Side-chain replacements in a minibinder against a bacterial phosphoribosyltransferase domain-containing protein

The target is a bacterial phosphoribosyltransferase domain-containing protein, and the sequence used may represent a single domain: MIKFADRKEAGQKLAERLTKYKKESPLVLAIPRGGVVVATEVAKKLGCLLDVIITRKLGAPGNPELAIGATTSKGGLVIDRELIDKLEITQNYLHTEHLKQLAEARRREKLYTKGKSPDITGKVVILVDDGIATGSTIEAAIRAVQEGLPDKTIVAVPVAPVETADRLRSLVDNLVVLSTPEPFWAIGEFYDSFPQVPDEEVIKILNEINKSK

Its binding site is mainly one face of a helix, together with a neighbouring loop. The starting design is a 68-residue minibinder: SEDQWLSNPTEDEFMALVVEHIAYLRERLAAGKDGQQGIKDIAFFYRILAEIDPDYAAKAEEWRRRAQ

Predicted complex (target, then binder):
């Protein structure tokens, strides 16, 4: 069972698995906040641009903790159609909730990027997070990227459950996962140090890594 | 189409989507629907617009007060 010291070590190991993409000049898209730390090591190794994609869940009426879907700052939408039908959620609510979450995701993206996001079209895109648990937000990110008509979509994470990894492998051109441990309770249990990453660290990283490109 | 608005919209396209949705919500409110939540949603969207374009600042303040 692999256990990483921290996100930096995980990112360095992940980057070693991605060197074959260096010649394709990929775009690395990180899911903040922790994914940015992992993705930094990938972008450094490959000598490429780093951008973010903000994922947000859509909440049920009167119960925002109950997720009925997910979206991103770059579009994409995943919905739980069975739950929506069961709860009799109206199209008006769903459309309003979707647009609200898209708006908040875009605001947060601008906070991190100052409105400077590379175009996805025709690029090899590598989506990076510090781990995947249920997969709904990474799936929304995959859809958003695919809608941008990239050359290839790759997902790369240090850790995911085996069943989630198997499902995602069918959605992308390549899935890179360093470990698929069992049992899987939480992403953080596979890291010795897993601190909360503040917004200012994300902003600092993006400014530094993209300044010389 | 709905497929088009699901893609990564430009700032102008995003603003147009928000403006269109405000118009929809205001029409519903005028028809007696959505109540206080409708007012709060309209206020939310005008605040979003005002952060992009200061010409919406007066509308954002007006609807913020109505949403109290």
């Amino acid at each position: 069972m692999i256990k990483f010291a921290d996100r930096k070590e995980a990112g360095q190991k992940l980057a070693e698995r991605l060197t074959k993409y260096k010649k394709e000049s990929p775009l690395v898209l990180a899911i903040p906040r922790g994914g940015v730390v992992v993705a930094t090591e990938v972008a450094k190794k490959l000598g490429c641009l780093l951008d973010v994609i903000i994922t947000r869940k859509l909440g049920a009426p009167g119960n925002p903790e109950l997720a009925i879907g997910a979206t991103t700052s770059k579009g994409g939408l995943v919905i739980d159609r069975e739950l929506i039908d069961k709860l009799e959620i109206t199209q008006n609510y769903l459309h309003t909730e979707h647009l609200k979450q898209l708006a908040e995701a875009r605001r947060r993206e601008k906070l991190y990027t100052k409105g400077k996001s590379p175009d996805i079209t025709g690029k090899v895109v590598i989506l990076v997070d510090d781990g995947i648990a249920t997969g709904s937000t990474i799936e929304a990110a995959i859809r958003a990227v695919q809608e941008g008509l990239p050359d290839k979509t790759i997902v790369a994470v240090p850790v995911a459950p085996v069943e989630t990894a198997d499902r995602l492998r069918s959605l992308v051109d390549n899935l890179v996962v360093l470990s698929t441990p069992e049992p899987f309770w939480a992403i953080g249990e596979f890291y010795d140090s897993f601190p909360q990453v503040p917004d200012e660290e994300v902003i600092k990283i993006l400014n530094e890594i993209n300044k010389s490109k | 189409s709905e497929d088009q608005w699901l893609s990564n919209p430009t700032e102008d396209e995003f603003m147009a989507l928000v403006v269109e949705h405000i118009a929809y919500l205001r029409e519903r409110l005028a028809a007696g629907k959505d109540g206080q939540q409708g007012i709060k949603d309209i206020a939310f969207f005008y605040r979003i617009l005002a952060e992009i374009d200061p010409d919406y600042a007066a509308k954002a303040e007006e609807w913020r007060r109505r949403a109290q």

The target helix runs from polar N92, H95 and T96, through nonpolar L99, L102 and A103 flanked by K100, to basic R106, R107 and K110. The binder meets it with an N-terminal loop and two helices. All structures here are predictions, and all binding outcomes are computed from them rather than measured. Each round makes replacements in the binder, starting from the best design so far.

Round 1. The replacement is D to N at position 3, a loop residue with no lasting target contact. Predicted affinity rises, and the change is kept. N3 also stays clear of the target, so the contacts do not explain the gain.

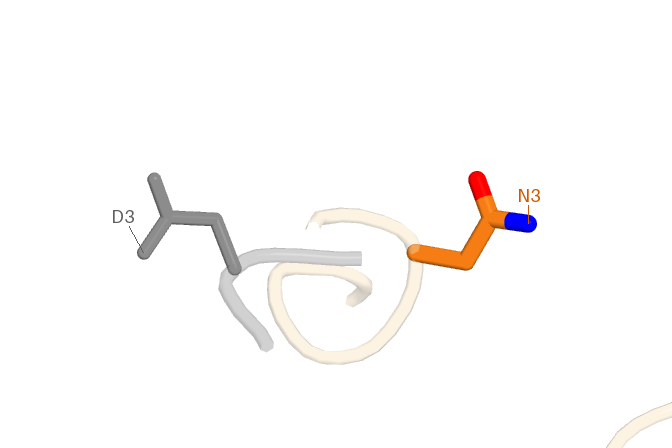
D to N at position 3, with the old side chain gray and the new one orange; target residues, blue when shown, are too distant to appear. Here and below, any dashes link polar atoms that lie close in one sampled model; a bond that most other predictions lack is treated as absent in the text.

Round 2. F to K at position 14 is paired with I to W at position 52. F14 rests against target L102, A103 and R106, while I52 grazes target K110. The variant ranks far worse and is dropped. It cannot be placed reliably on the target. A charged lysine probably suits the nonpolar patch poorly, although the bulky tryptophan may contribute.

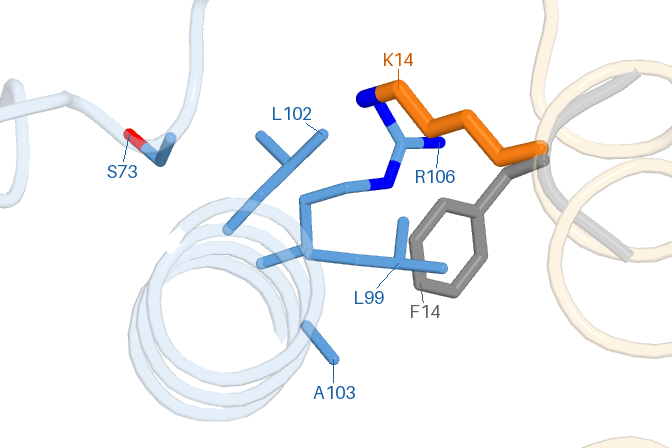
F to K at position 14, overlaid on the earlier pose beside target L99, L102, A103 and R106.

Round 3. The second helix receives F to W at position 45 and I to R at position 48. F45 lies against target T96, L99 and K100, and I48 against target A103 and R107. A large predicted loss follows, and neither is kept. The binding mode becomes uncertain. Tryptophan may be too large, or arginine may be repelled by target R107.

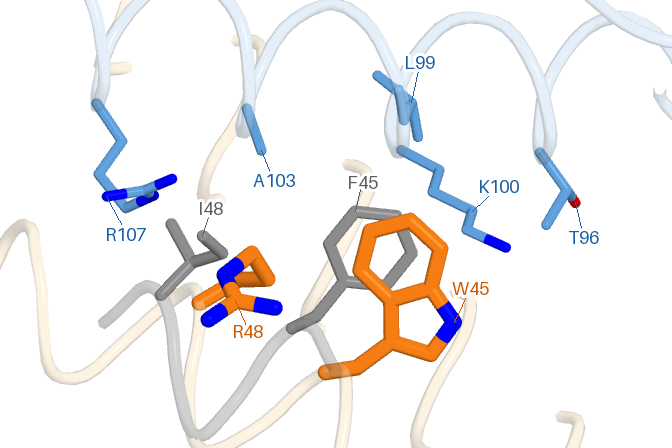
F to W at position 45 and I to R at position 48, with target T96, L99, K100, A103 and R107.

Round 4. E to P at position 2 and Q to T at position 4 alter two loop residues without persistent target contacts. The pair is predicted to be beneficial and is carried forward. Neither new residue engages the target steadily, but binder V18 now meets target L99. The effect may be indirect, perhaps through a stiffer loop.

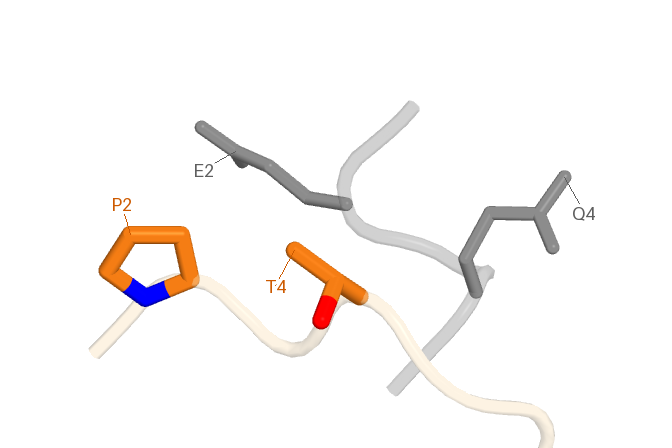
E to P at position 2 and Q to T at position 4, with the old binder overlaid on the new pose.

Round 5. N to E at position 8 accompanies F to R at position 44. N8 touches target K74, and F44 covers target K100, A103 and E104. Predicted affinity falls steeply, so both are discarded. E8 forms a backbone hydrogen bond with target K74 but approaches the like charge of target E109. R44 retains only target K100, binder R47 loses its salt bridge to target E104, and binder E51 stops leaning on target R107. Both repulsion and lost aromatic packing are plausible causes.

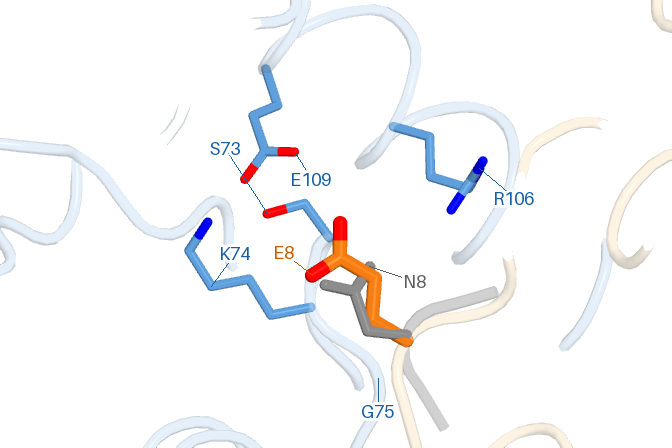
N to E at position 8, with target S73, K74, G75, R106 and E109.

Round 6. The replacements are W to N at position 5, which contacts target H98, and I to V at position 48, which contacts target A103 and R107. Together they are predicted to be about neutral, and the best design so far stands. N5 has no regular partner, V48 reaches only target A103, and binder V18 and E51 lose their packing against target L99 and R107. These contacts may matter little, or opposing effects may cancel.

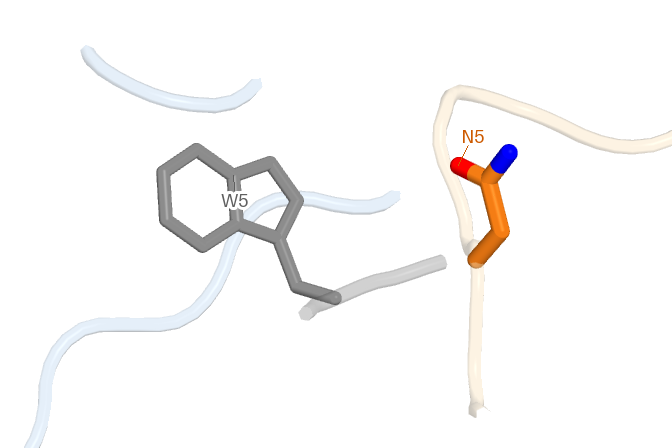
W to N at position 5, with the old binder overlaid on the new pose.

Round 7. P to L at position 9 is combined with F to Y at position 44. The P9 backbone hydrogen-bonds to target R106, and F44 spans target K100, A103 and E104. This variant is predicted to bind far worse and is set aside. L9 preserves the backbone bond. Y44 touches target K100 and hydrogen-bonds to its backbone but leaves the other two residues, while binder N8, R47 and E51 also lose contacts. Accommodating the hydroxyl may displace the ring, though this round cannot separate the replacements.

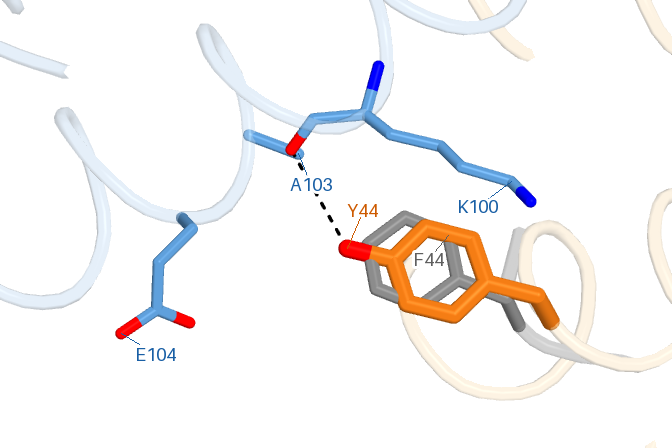
F to Y at position 44, with target K100, A103 and E104.

Round 8. T to L at position 10 comes with R to S at position 28. T10 brushes target R106, and R28 rests on target N92. The result is a predicted loss, and neither is retained. L10 remains peripheral, while S28 no longer reaches the target. The binder shifts, its loop meeting target L49 and D119 as N8 leaves target K74. The long arginine may help hold the original alignment, but the leucine could also be responsible.

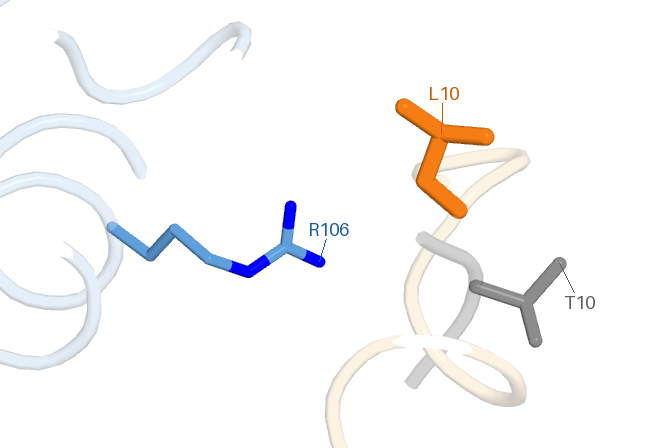
T to L at position 10, with target R106.

Round 9. This round joins S to T at position 7 with F to W at position 45. S7 just reaches target E147, whereas F45 sits against target T96, L99 and K100. The combination is predicted to be strongly deleterious and is dropped. No dependable binding mode emerges. Since round 3 shares both the tryptophan and this outcome, overcrowding at position 45 is the likeliest cause.

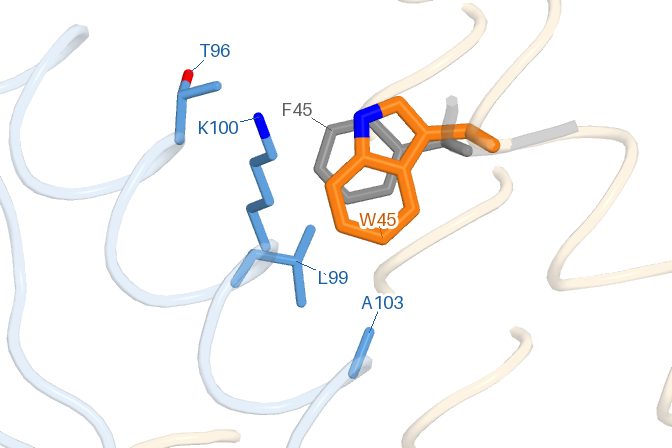
F to W at position 45, with target T96, L99, K100 and A103.

Round 10. P to L at position 9, where the backbone bonds to target R106, is now made alone. It ranks worse, so proline stays. The bond survives, but binder N8 parts from target K74, suggesting that proline's rigid ring positions the loop. The larger predicted loss in round 7 implies an additional cost from tyrosine at position 44.

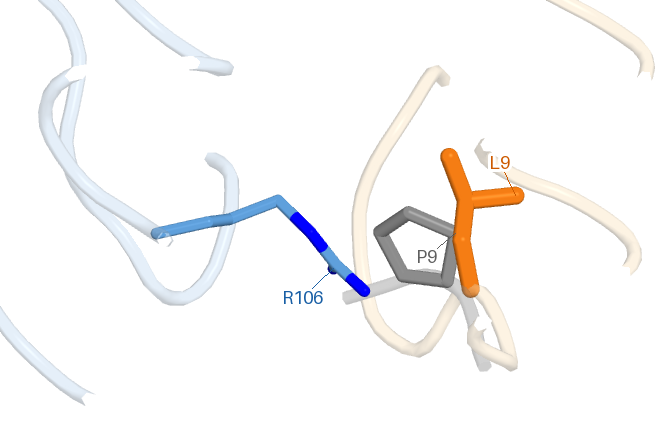
P to L at position 9, with target R106.

Round 11. L to V at position 25 is tried with E to H at position 51. L25 lightly contacts target N92 and T96, and E51 lies along target R107, forming a salt bridge. Predicted affinity falls sharply, and both are discarded. H51 still touches that arginine but makes no salt bridge, V25 is out of contact, and binder V18 leaves target L99. Lost charge pairing may contribute, as may valine's smaller size and weaker helix preference.

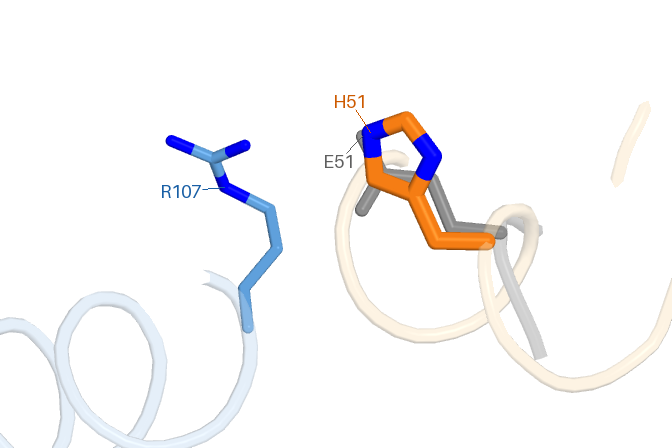
E to H at position 51, with target R107.

Round 12. F to G at position 44 removes the ring lying over target K100, A103 and E104. The variant is predicted to bind worse and is not kept. G44 makes no sustained contact, and binder R47 and E51 lose interactions with target E104 and R107, although binder W5 gains target H95. Phenylalanine probably supplies nonpolar coverage that glycine, arginine and tyrosine do not reproduce; glycine may also loosen the helix.

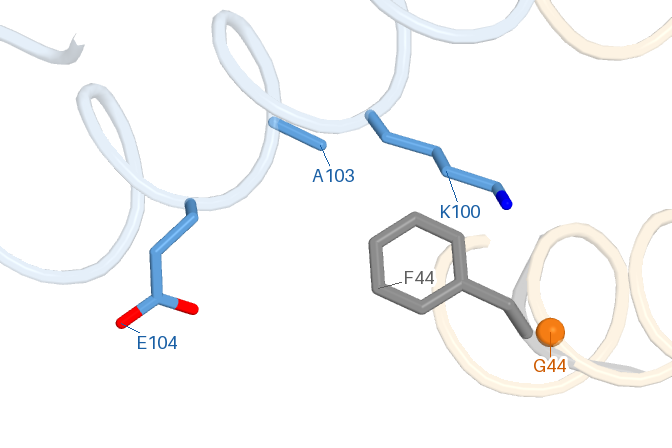
F to G at position 44, with target K100, A103 and E104.

Round 13. H to Y at position 21 is coupled with D to G at position 41. H21 nestles among target H95, T96 and L99, hydrogen-bonding to the threonine, while D41 touches target T96 and forms a salt bridge with target K100. The predicted loss is large, and neither is adopted. The modelled placement is unreliable. Tyrosine may crowd the site, while glycine gives up a charge pair and helix stability.

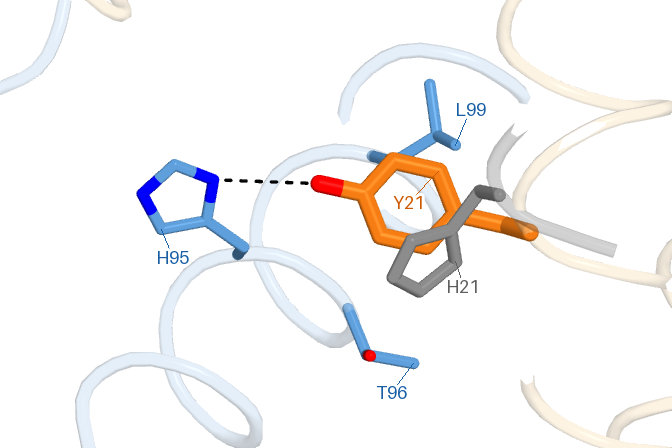
H to Y at position 21, with target H95, T96 and L99.

Round 14. S to P at position 1 is made alongside I to V at position 48. S1 has no consistent target partner, and I48 meets target A103 and R107. The variant ranks better and becomes the best design so far. P1 settles against target Q91 and H95, and binder T4 also reaches that histidine. V48 touches only target A103. Binder R47 loses its salt bridge to target E104 but escapes the like charge of target R107, against which binder E51 no longer packs. Because valine also appears in the neutral round 6, the new loop contacts are a plausible source of the gain, although neither replacement is isolated.

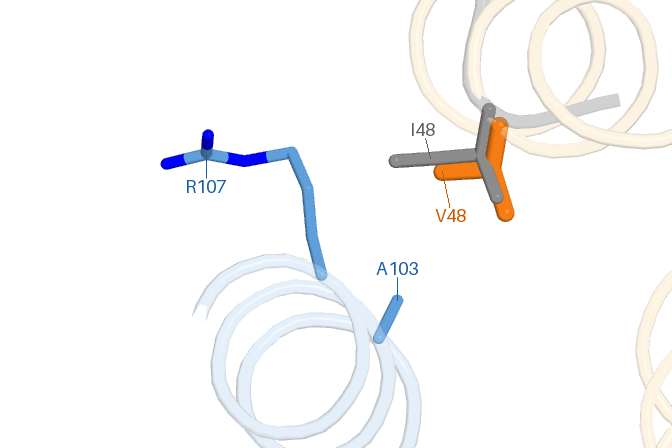
I to V at position 48, with target A103 and R107.

Round 15. The replacements are S to E at position 7 and D to N at position 41. S7 now hydrogen-bonds to target E147, and D41 touches target T96 and pairs with target K100. Predicted affinity is essentially unchanged, and the pair is not adopted. E7 contacts target E147 despite their shared charge, while N41 keeps both partners, with a hydrogen bond replacing the salt bridge. These substitute contacts may compensate for those lost.

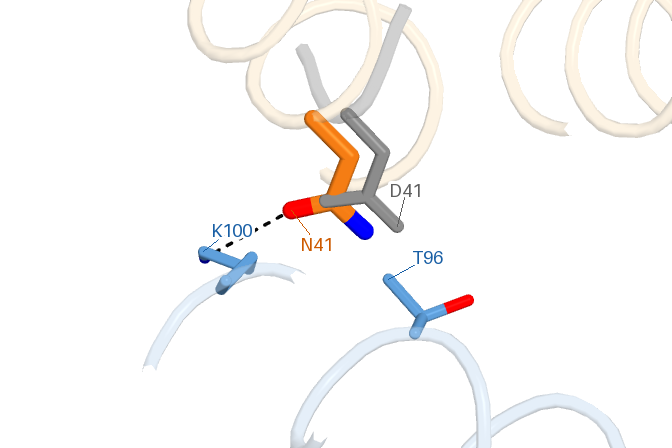
D to N at position 41, with target T96 and K100.

The best design overall carries P1, P2, N3, T4 and V48 from rounds 1, 4 and 14. Its interface is modelled with confidence, and it is predicted to bind far better than the start.

Final sequence: PPNTWLSNPTEDEFMALVVEHIAYLRERLAAGKDGQQGIKDIAFFYRVLAEIDPDYAAKAEEWRRRAQ

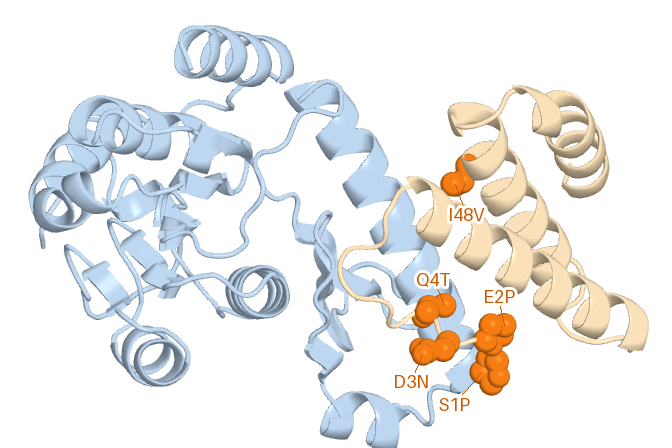
The final complex, with the target pale blue, the binder pale orange and side chains that differ from the start as orange spheres.

Against this target, the predictions favor a closely fitted nonpolar centre: binder F14 on target L102 and A103, V18 and F45 on target L99, F44 along target K100, and valine or isoleucine at position 48 over target A103. Polar partners surround it, with binder H21 bonding to target T96, Y24 and R28 meeting target N92, and acidic E11 facing target K110. Position 41 appears to accept aspartate or asparagine beside target K100, and glutamate is best retained at position 51. The predictions also favor uncharged, proline-rich N-terminal residues near target Q91, H95 and H98, with P9 kept in the loop. They disfavor leucine at position 9, glycine at 44 and probably tryptophan at 45. On the weaker evidence of paired replacements, they also argue against positive charge at positions 14, 44 or 48, tyrosine at 21 or 44, and serine at 28.